# A nanobody against a Streptomycetaceae (2Fe-2S)-binding protein

This site on a (2Fe-2S)-binding protein from Streptomycetaceae poses a mixed chemical problem. Proline-rich loops lie beside helices whose hydrophobic side chains are interspersed with arginines, so a binder has to cover nonpolar surface without stranding charges or backbone polar groups. All structures and binding changes here are computed, not measured in the lab.

Target: MTDPGPASGDAPTGLLAAVGPYFAVRQGVPGEPPPAGLRPLRELYATGPGSALAERIPLVAERLGTAEPRVAASVLHLGLAARLWSVALGAAVLGAAVPDLHPDRTHAALPPQGPIDLWLPAAGPATRPASAVELRRVVVAENLVPLAAAVRSVTPVSEGLLWGNAASALAGALRVLHQHVCGTRPAAARAAHRFTDDLLALDPLADAGTLTCTGAAGPPAFRRTSCCLYYRVGPGAGICGDCVFDAPPARPARP

Starting nanobody: QVQLVESGGRLVQTGGSLRLSCAASGDTLIISVTGWFRQAPGKEREFVAAIIWSDGRTYYADSVAGRFTISRDNAKNTVALQMNSLKPEDTAIYYCAATDDLGPGGDYNYWGQGTQVTVSS

Backbone model:
């Protein structure tokens, strides 16, 4: 189904930068070319051998100290999802705008570590209020779906794992944003929570986990229904904060 | 696991300068972002500055931009916060924090014990 009209608007770059590095993004002005060294984001979604992900995953595995490519792929995917959700959720909450993250217009570079360097094209003022449906289109349909296909083209990870990662990344973005705004902008904190609740009710995230609050004003917590494989990153790694397990399962024998 | 240890907090006069240091040890290769947070008595902890280990990009809260500079020392696995033009409002416990590549991105998973900075009028 086609989108009935443009909902994207310029990102509130100053407000995003104040939240932290996963939220910070550069944005161009009309007619400005992307910075040198950045490539269209779509190139990260290329499939098969020789793709950017096929080249990157072994490097991530080496840095993590794991012999399992799918562990490295899961970690890489989680970080990319976190970057996208942070920018999108932050822009919606702080600027009332769905940012333009379309992979043909957005440019990126993968640093050796840390959040992907991200440059957004000029979008102009938003024509509609931000909504969970538009956030899903921009992040999930335009980015996470092709990313999941690209990851699965080079590693044997399940879709369930990847949608669990996407939901965990969204919950992580919520926690960071909530901490940033809860003391000074309580309406923004409530909006962040509402967007996240709505997004987690939409496919393909609907079965990925459960968002809860402890007490009336407790911080949000998320528990996924699938394993992210974090517990396999070498000795003593433990489990991720959103883990389906209560304790690390026994590690499988190495291949 | 990563351990973070801050140092350098002390009493300084308004308008003075101070340099904080954060030493990282343990599985430091997994660190992706190191930042500084602060917490004044009776207030919530707030973001101060961050640096991305791999490419050196820096980020600052509006309240400290232009006065504070975050930097890294690759050889020593340390991150420093140079604080200039200090004001009484900068009085706080300063915490070093780090994110890793292994969990949901953007969360600061590792925290130091904090170092006290007091700016006298």
């Amino acid at each position: 189904m086609t989108d009935p009209g443009p909902a994207s608007g310029d990102a509130p770059t100053g407000l995003l930068a104040a939240v932290g590095p996963y939220f910070a993004v550069r944005q161009g002005v009309p007619g400005e070319p992307p910075p040198a060294g950045l490539r269209p984001l779509r190139e990260l979604y290329a499939t098969g051998p020789g793709s950017a992900l096929a080249e990157r995953i072994p490097l991530v595995a080496e840095r993590l100290g794991t012999a399992e490519p799918r562990v490295a792929a899961s970690v890489l995917h989680l970080g990319l999802a976190a970057r996208l959700w942070s920018v999108a959720l932050g822009a919606a909450v702080l600027g009332a705008a769905v940012p333009d993250l379309h992979p043909d217009r957005t440019h990126a570079a993968l640093p050796p570590q840390g959040p992907i360097d991200l440059w957004l094209p000029a979008a102009g003022p938003a024509t509609r209020p931000a909504s969970a449906v538009e956030l899903r289109r921009v992040v999930v349909a335009e980015n996470l779906v092709p990313l999941a296909a690209a990851v699965r083209s080079v590693t044997p990870v399940s879709e369930g794992l990847l949608w669990g990662n996407a939901a965990s990344a969204l919950a992580g973005a919520l926690r960071v944003l909530h901490q940033h705004v809860c003391g000074t902008r309580p309406a923004a904190a409530r909006a962040a929570h509402r967007f996240t609740d709505d997004l987690l009710a939409l496919d393909p995230l609907a079965d990925a986990g459960t968002l809860t609050c402890t007490g009336a004003a407790g911080p949000p917590a998320f528990r996924r229904t699938s394993c992210c494989l974090y517990y396999r990153v070498g000795p003593g790694a433990g489990i991720c904060g959103d883990c389906v397990f209560d304790a690390p399962p026994a590690r499988p024998a190495r291949p | 696991q990563v351990q973070l240890v801050e140092s350098g907090g002390r009493l300084v006069q308004t308008g003075g300068s101070l340099r904080l240091s954060c030493a990282a040890s343990g599985d430091t290769l997994i660190i992706s972002v190191t930042g500084w947070f602060r917490q004044a008595p009776g207030k919530e902890r707030e973001f101060v500055a961050a640096i991305i280990w791999s490419d050196g990009r820096t980020y600052y809260a509006d309240s400290v931009a232009g006065r504070f500079t975050i930097s890294r020392d690759n050889a020593k696995n340390t991150v420093a916060l140079q604080m200039n033009s200090l004001k009484p409002e900068d009085t706080a416990i300063y915490y070093c924090a780090a994110t890793d590549d292994l969990g949901p991105g953007g969360d600061y998973n590792y925290w130091g014990q904090g170092t006290q900075v007091t700016v006298s009028s």

Numbering runs sequentially along each chain, with no antibody scheme. Mutations are always in the binder, and each variant is built on and compared with the template, the best design so far.

## CDR2 and CDR3 at the outset

Once A50V/Y59I is made, the binder is predicted to grip the target far more loosely than the starting template does. Its Ala50 and Tyr59 both rest on target Pro21, with the tyrosine also reaching Ala24. The variant has no reliable placement, so crowding by valine and loss of the flat ring against proline are both only guesses.

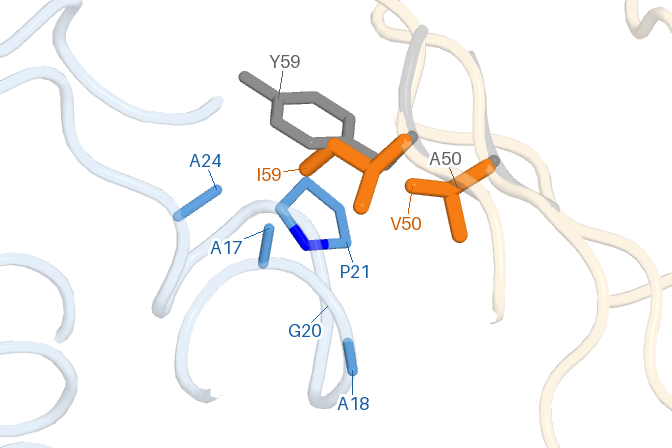
A50V/Y59I laid onto the template's pose near target Ala18, Pro21 and Ala24, with old side chains gray, new ones orange and target residues blue. Here and below, any dashes link polar atoms that lie close in one sampled model; the description keeps to bonds found in a majority of the models.

D101E/Y110V and the template are predicted to bind about equally. Binder Asp101 forms a salt bridge with target Arg63, whereas the longer glutamate only grazes Arg63, Val75 and Gln113. Position 110 makes no lasting contact either way. The bridge seems dispensable here, at least with the charge retained.

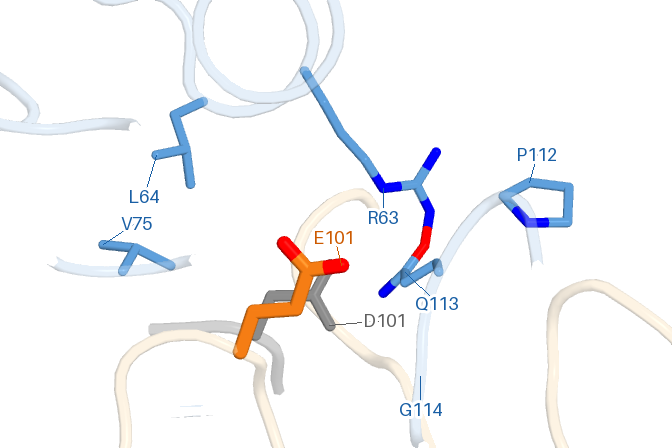
D101E beside target Arg63, Val75 and Gln113.

The predicted effect of S54V/D101N/L102T/G105D is strongly negative. In the template, Ser54 hydrogen-bonds to the backbone of target Gln113, Asp101 pairs with Arg63, Leu102 lies against Leu64 and Tyr230, and Gly105 skims Tyr22 and Ala82. The variant removes a hydroxyl, neutralizes an acid and makes CDR3's tip more polar, but it yields no dependable structure to apportion blame.

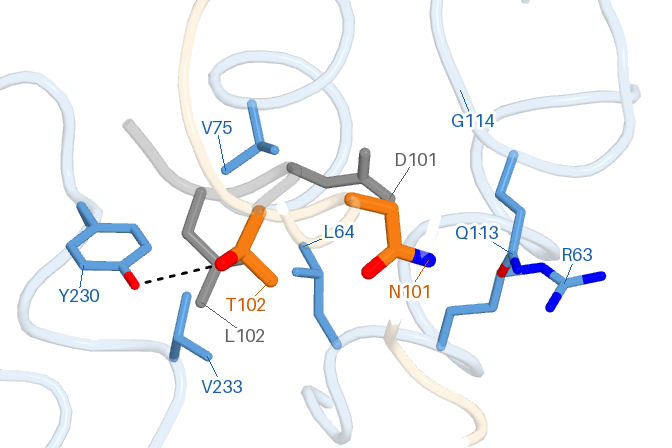
D101N and L102T among target Arg63, Leu64, Gln113 and Tyr230.

## CDR3 against the helices

L102I/G103T makes predicted binding stronger. Binder Ile102 keeps target Tyr230 and trades Leu64 for Val75, while Thr103 has no steady partner where glycine brushed Leu78. Binder Asp101 and the Ile30 backbone gain hydrogen bonds to target Gln113. Two β-branched residues may settle the loop, though neither can be credited alone. This variant becomes the template.

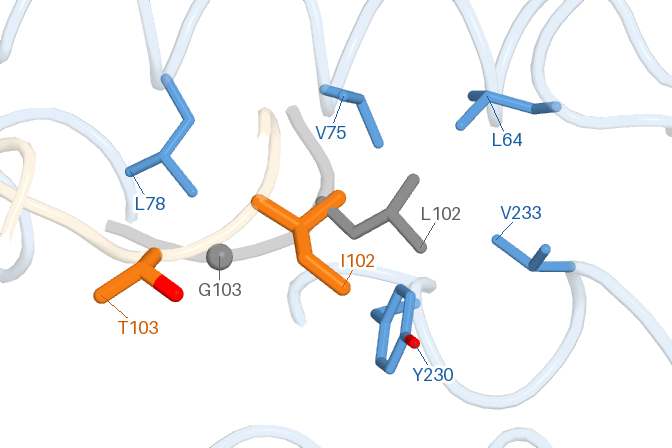
L102I/G103T near target Leu64, Val75, Leu78 and Tyr230.

With D101Y/P104T included, the binder is expected to underperform the template. Tyr101 meets target Leu64, Val75 and Gln113 but gives up aspartate's salt bridge to Arg63 and hydrogen bond to Gln113. Thr104 only brushes target Leu78 and Ser168, where proline sat snugly. The added nonpolar contact apparently fails to repay these losses.

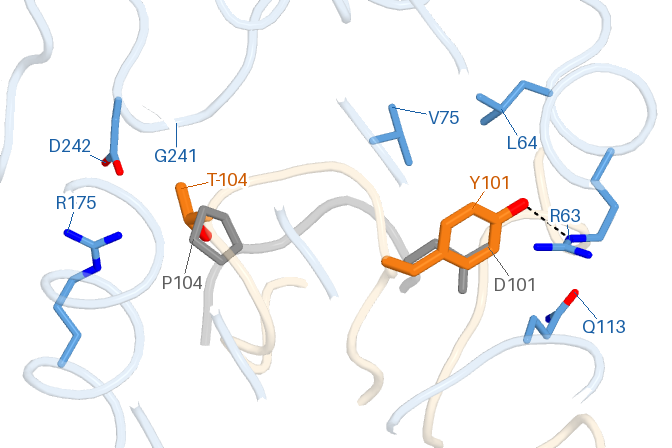
D101Y/P104T with target Arg63, Leu64, Val75, Gln113 and Arg175.

## CDR1 and CDR2 along the proline-rich loops

Once I31H/Y59L is made, the modelled grip is far looser than the template's. Binder Ile31 hydrogen-bonds through its backbone to target Gln113, and Tyr59 covers Pro21 and Ala24. No trustworthy complex emerges. This second aliphatic replacement of Tyr59 hints that the ring matters, although neither was made alone.

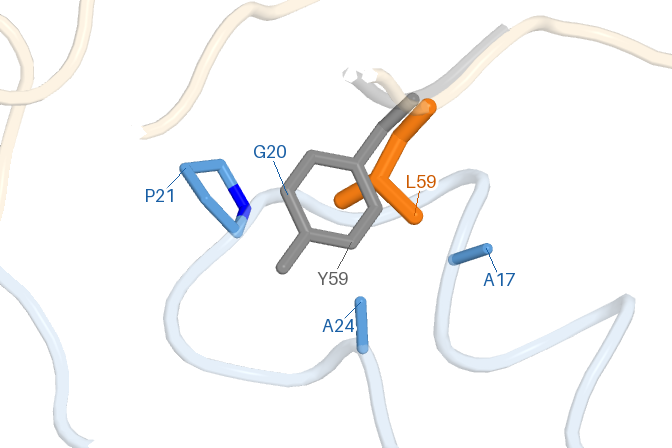
Y59L laid onto the template's pose beside target Gly20, Pro21 and Ala24.

Set against the template, I31T/S32T is predicted to bind much more weakly. Both original residues engage target Gln113, Ile31 by its backbone and Ser32 by close contact, and the variant cannot be placed with confidence. Threonine could make the same backbone bond, so the contacts offer no clear explanation.

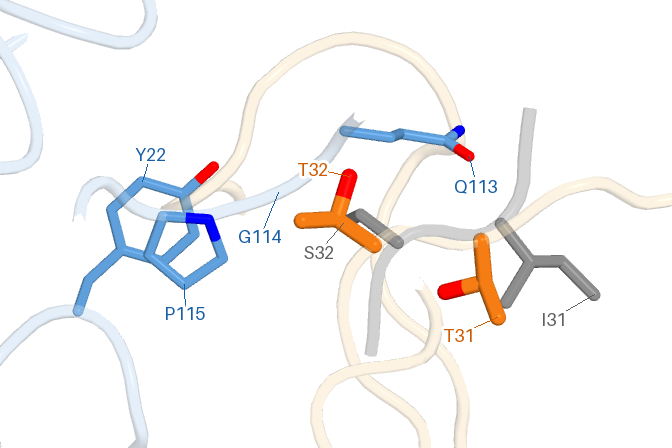
I31T/S32T laid onto the template's pose near target Gln113, Gly114 and Pro115.

R57N/D107N has a large negative effect on computed binding. Binder Arg57, despite lying near target Arg83, forms a salt bridge with Asp117 and a hydrogen bond to the Pro115 backbone. Binder Asp107 pairs with target Arg175 and touches Val176. The neutral asparagines hardly reach these partners, and CDR1 loses backbone bonds to Gln113. Removing both charge pairs together probably accounts for much of the drop.

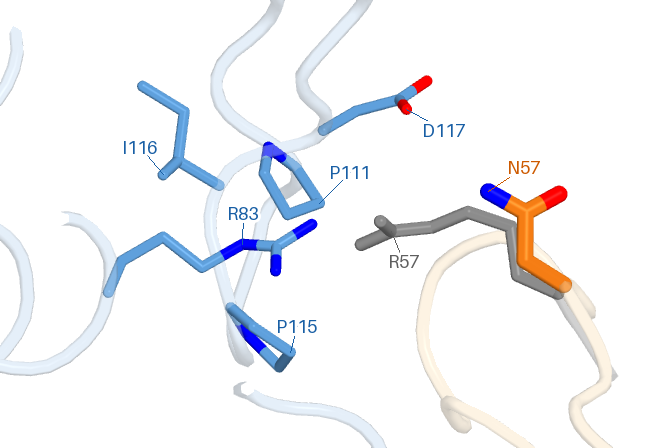
R57N near target Arg83, Pro115 and Asp117.

## Position 52 and its surroundings

I52R/Y108F makes predicted binding much stronger. Binder Ile52 lay against target Pro21 and Pro115. Arginine instead runs along Pro111 and Gly114, hydrogen-bonds to the Pro115 backbone and forms a salt bridge with Asp117. Phe108 settles onto target Pro21, which tyrosine only grazed, and framework Phe47 gains Val19 through Pro21. Both the polar anchor and the improved aromatic cover may contribute, and the pair is carried forward.

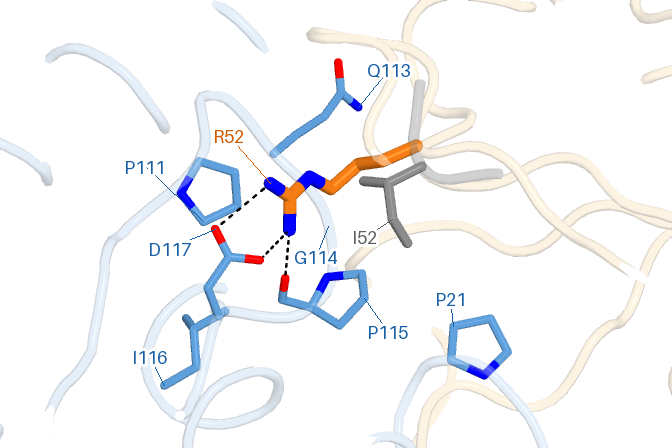
I52R beside target Pro21, Pro111, Pro115 and Asp117.

Carrying S32T/S54N/R57Y/D107Y, the binder is expected to fall far short of the new template. Thr32 and Asn54 still touch the target's Pro112–Gln113 turn, and Tyr107 lies against Arg175 and Val176. However, Tyr57 loses arginine's salt bridge to target Asp117, and binder Ile31 loses its backbone bond to Gln113. Bulk seems a poor substitute for these polar interactions.

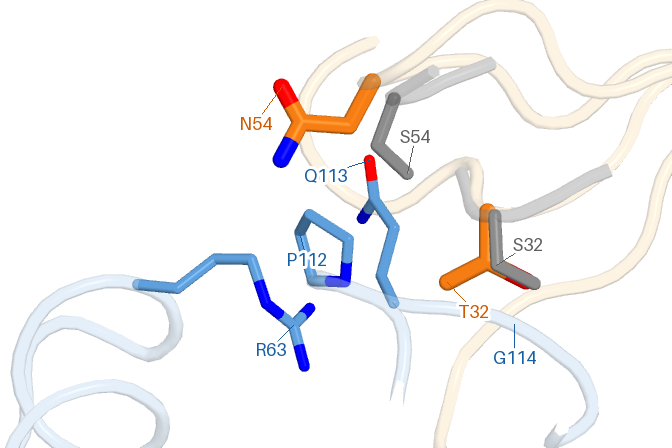
S32T and S54N beside target Pro112, Gln113 and Gly114.

Once L29S/R52I/P104V/F108Y is made, the predicted hold is far looser. Ser29 gains a backbone bond to target Gln113, and Val104 meets Leu78 in place of proline's Ser168 and Asp242. The two reversions undo the previous gains: Ile52 returns to target Pro21 and Pro115 without the Asp117 bridge, and Tyr108 eases off Pro21. That likely explains much of the loss.

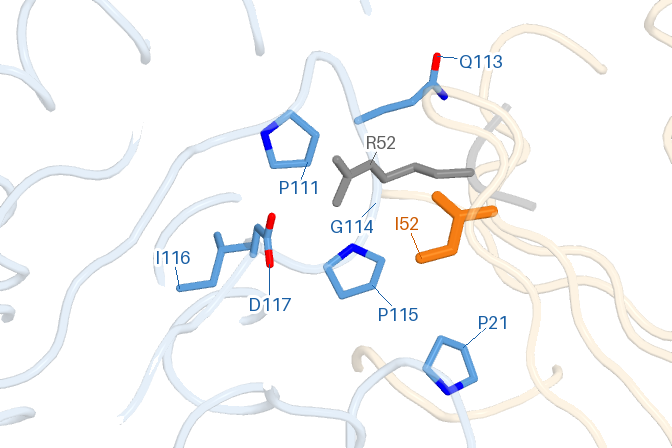
R52I near target Pro21, Pro115 and Asp117.

R52I/I102L, too, is predicted to bind much more weakly than the template. Leu102 keeps isoleucine's contacts with target Val75 and Tyr230, whereas Ile52 touches only Pro115 and forfeits arginine's polar bonds. Suspicion therefore falls on position 52. Since Phe108 is still present, it evidently cannot sustain the improvement in this setting.

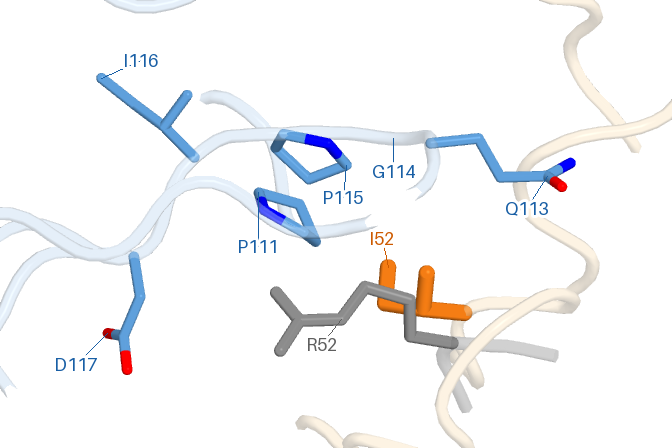
R52I with target Pro111, Gly114, Pro115 and Asp117.

## The tip of CDR3 together with CDR2

The computed effect of R52S/G105F is strongly negative. Ser52 merely grazes target Gln113, leaving arginine's contacts unfilled. Phe105 presses on target Ser168 and Gly172, where glycine made only light contact. The whole binder shifts, with framework Glu44 gaining target His180 and Thr184 while Ile31 loses its bond to Gln113. The rigid ring may be too large for this space.

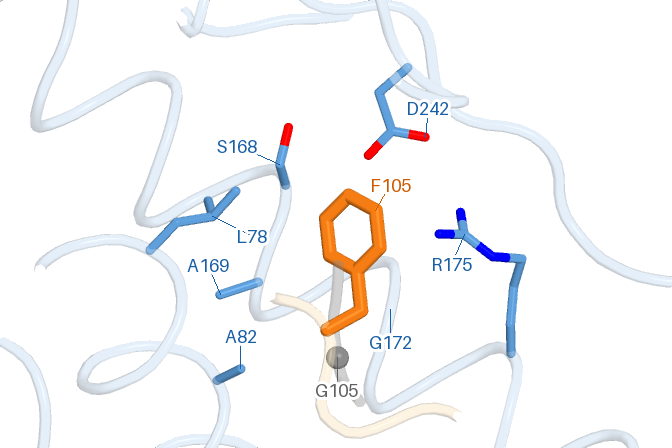
G105F among target Leu78, Ala82, Ser168 and Gly172.

A50L/R57K/I102D/G106E makes predicted binding much weaker, leaving no credible placement. In the template, Ala50 sits lightly by target Pro21, Arg57 pairs with Asp117, Ile102 contacts Val75 and Tyr230, and Gly106 skims Tyr22 and Ala82. Introducing acids into these nonpolar surroundings is plausibly costly, though the other mutations may contribute.

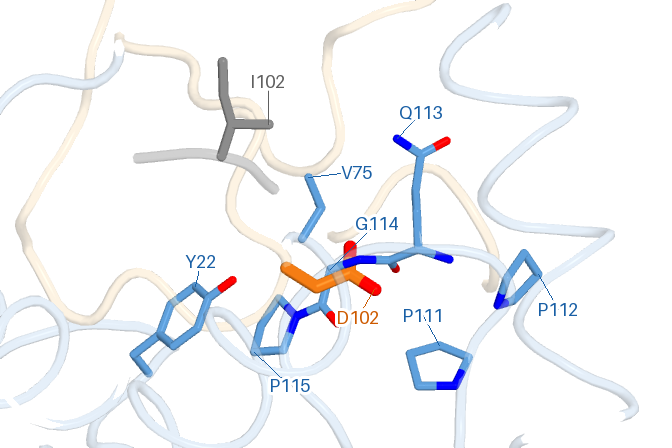
I102D laid onto the template's pose, with target Tyr22, Val75 and Gln113.

With R52A/I102L/G105I/D107E included, the binder is expected to outbind the template. Ile105 reaches target Leu78 and Ala82, and Leu102 keeps Tyr230 while exchanging Val75 for Val233. Glu107 keeps aspartate's contact with target Val176 and adds a salt bridge to Arg175. Ala52 makes no lasting contact, but binder Arg57 takes over target Pro111 and the Pro115 backbone, giving up its own bridge to Asp117. Arg52 is thus replaceable here, perhaps because CDR3 compensates. These mutations are kept.

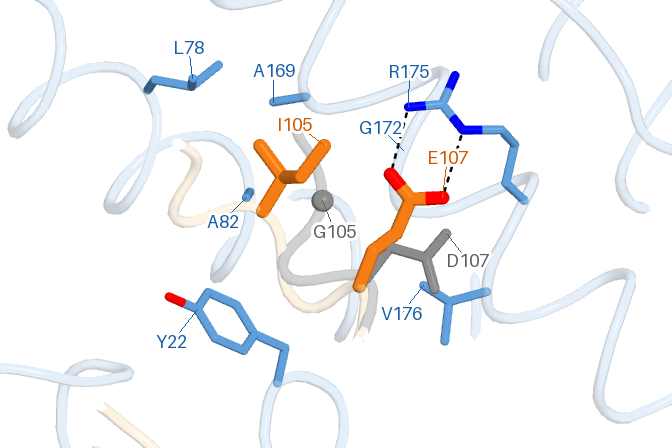
G105I and D107E with target Leu78, Ala82, Arg175 and Val176.

## What this target wants from a binder

That last variant is the best overall, with a confidently modelled interface and predicted binding far stronger than at the start. Its net changes are I52A/G103T/G105I/D107E/Y108F.

Final nanobody: QVQLVESGGRLVQTGGSLRLSCAASGDTLIISVTGWFRQAPGKEREFVAAIAWSDGRTYYADSVAGRFTISRDNAKNTVALQMNSLKPEDTAIYYCAATDDLTPIGEFNYWGQGTQVTVSS

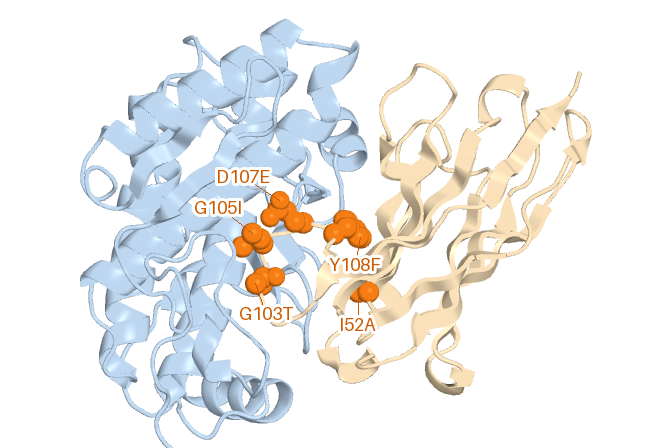
The final complex, with the target pale blue, the binder pale orange and side chains that differ from the start as orange spheres.

The predictions favor aromatic cover for target Pro21, supplied by binder Phe47, Tyr59 and Phe108. Around target Gln113 they favor keeping Ile31, Ser32 and Ser54, with Arg57 bonding to the nearby Pro115 backbone. Position 52 depends on context: arginine suits the earlier CDR3 and alanine the final one.

Against the helices, the models favor a largely nonpolar CDR3 tip: leucine or isoleucine at 102 against target Tyr230, with Thr103 alongside, and Pro104 and Ile105 against Leu78. Acids flank this tip, aspartate or glutamate at 101 near target Arg63 and glutamate at 107 for Arg175.

They disfavor removing those acids or Arg57, adding acids within the tip, enlarging Ala50, replacing the Tyr59 ring and putting phenylalanine at 105. Every variant combines mutations, so these preferences remain inferences.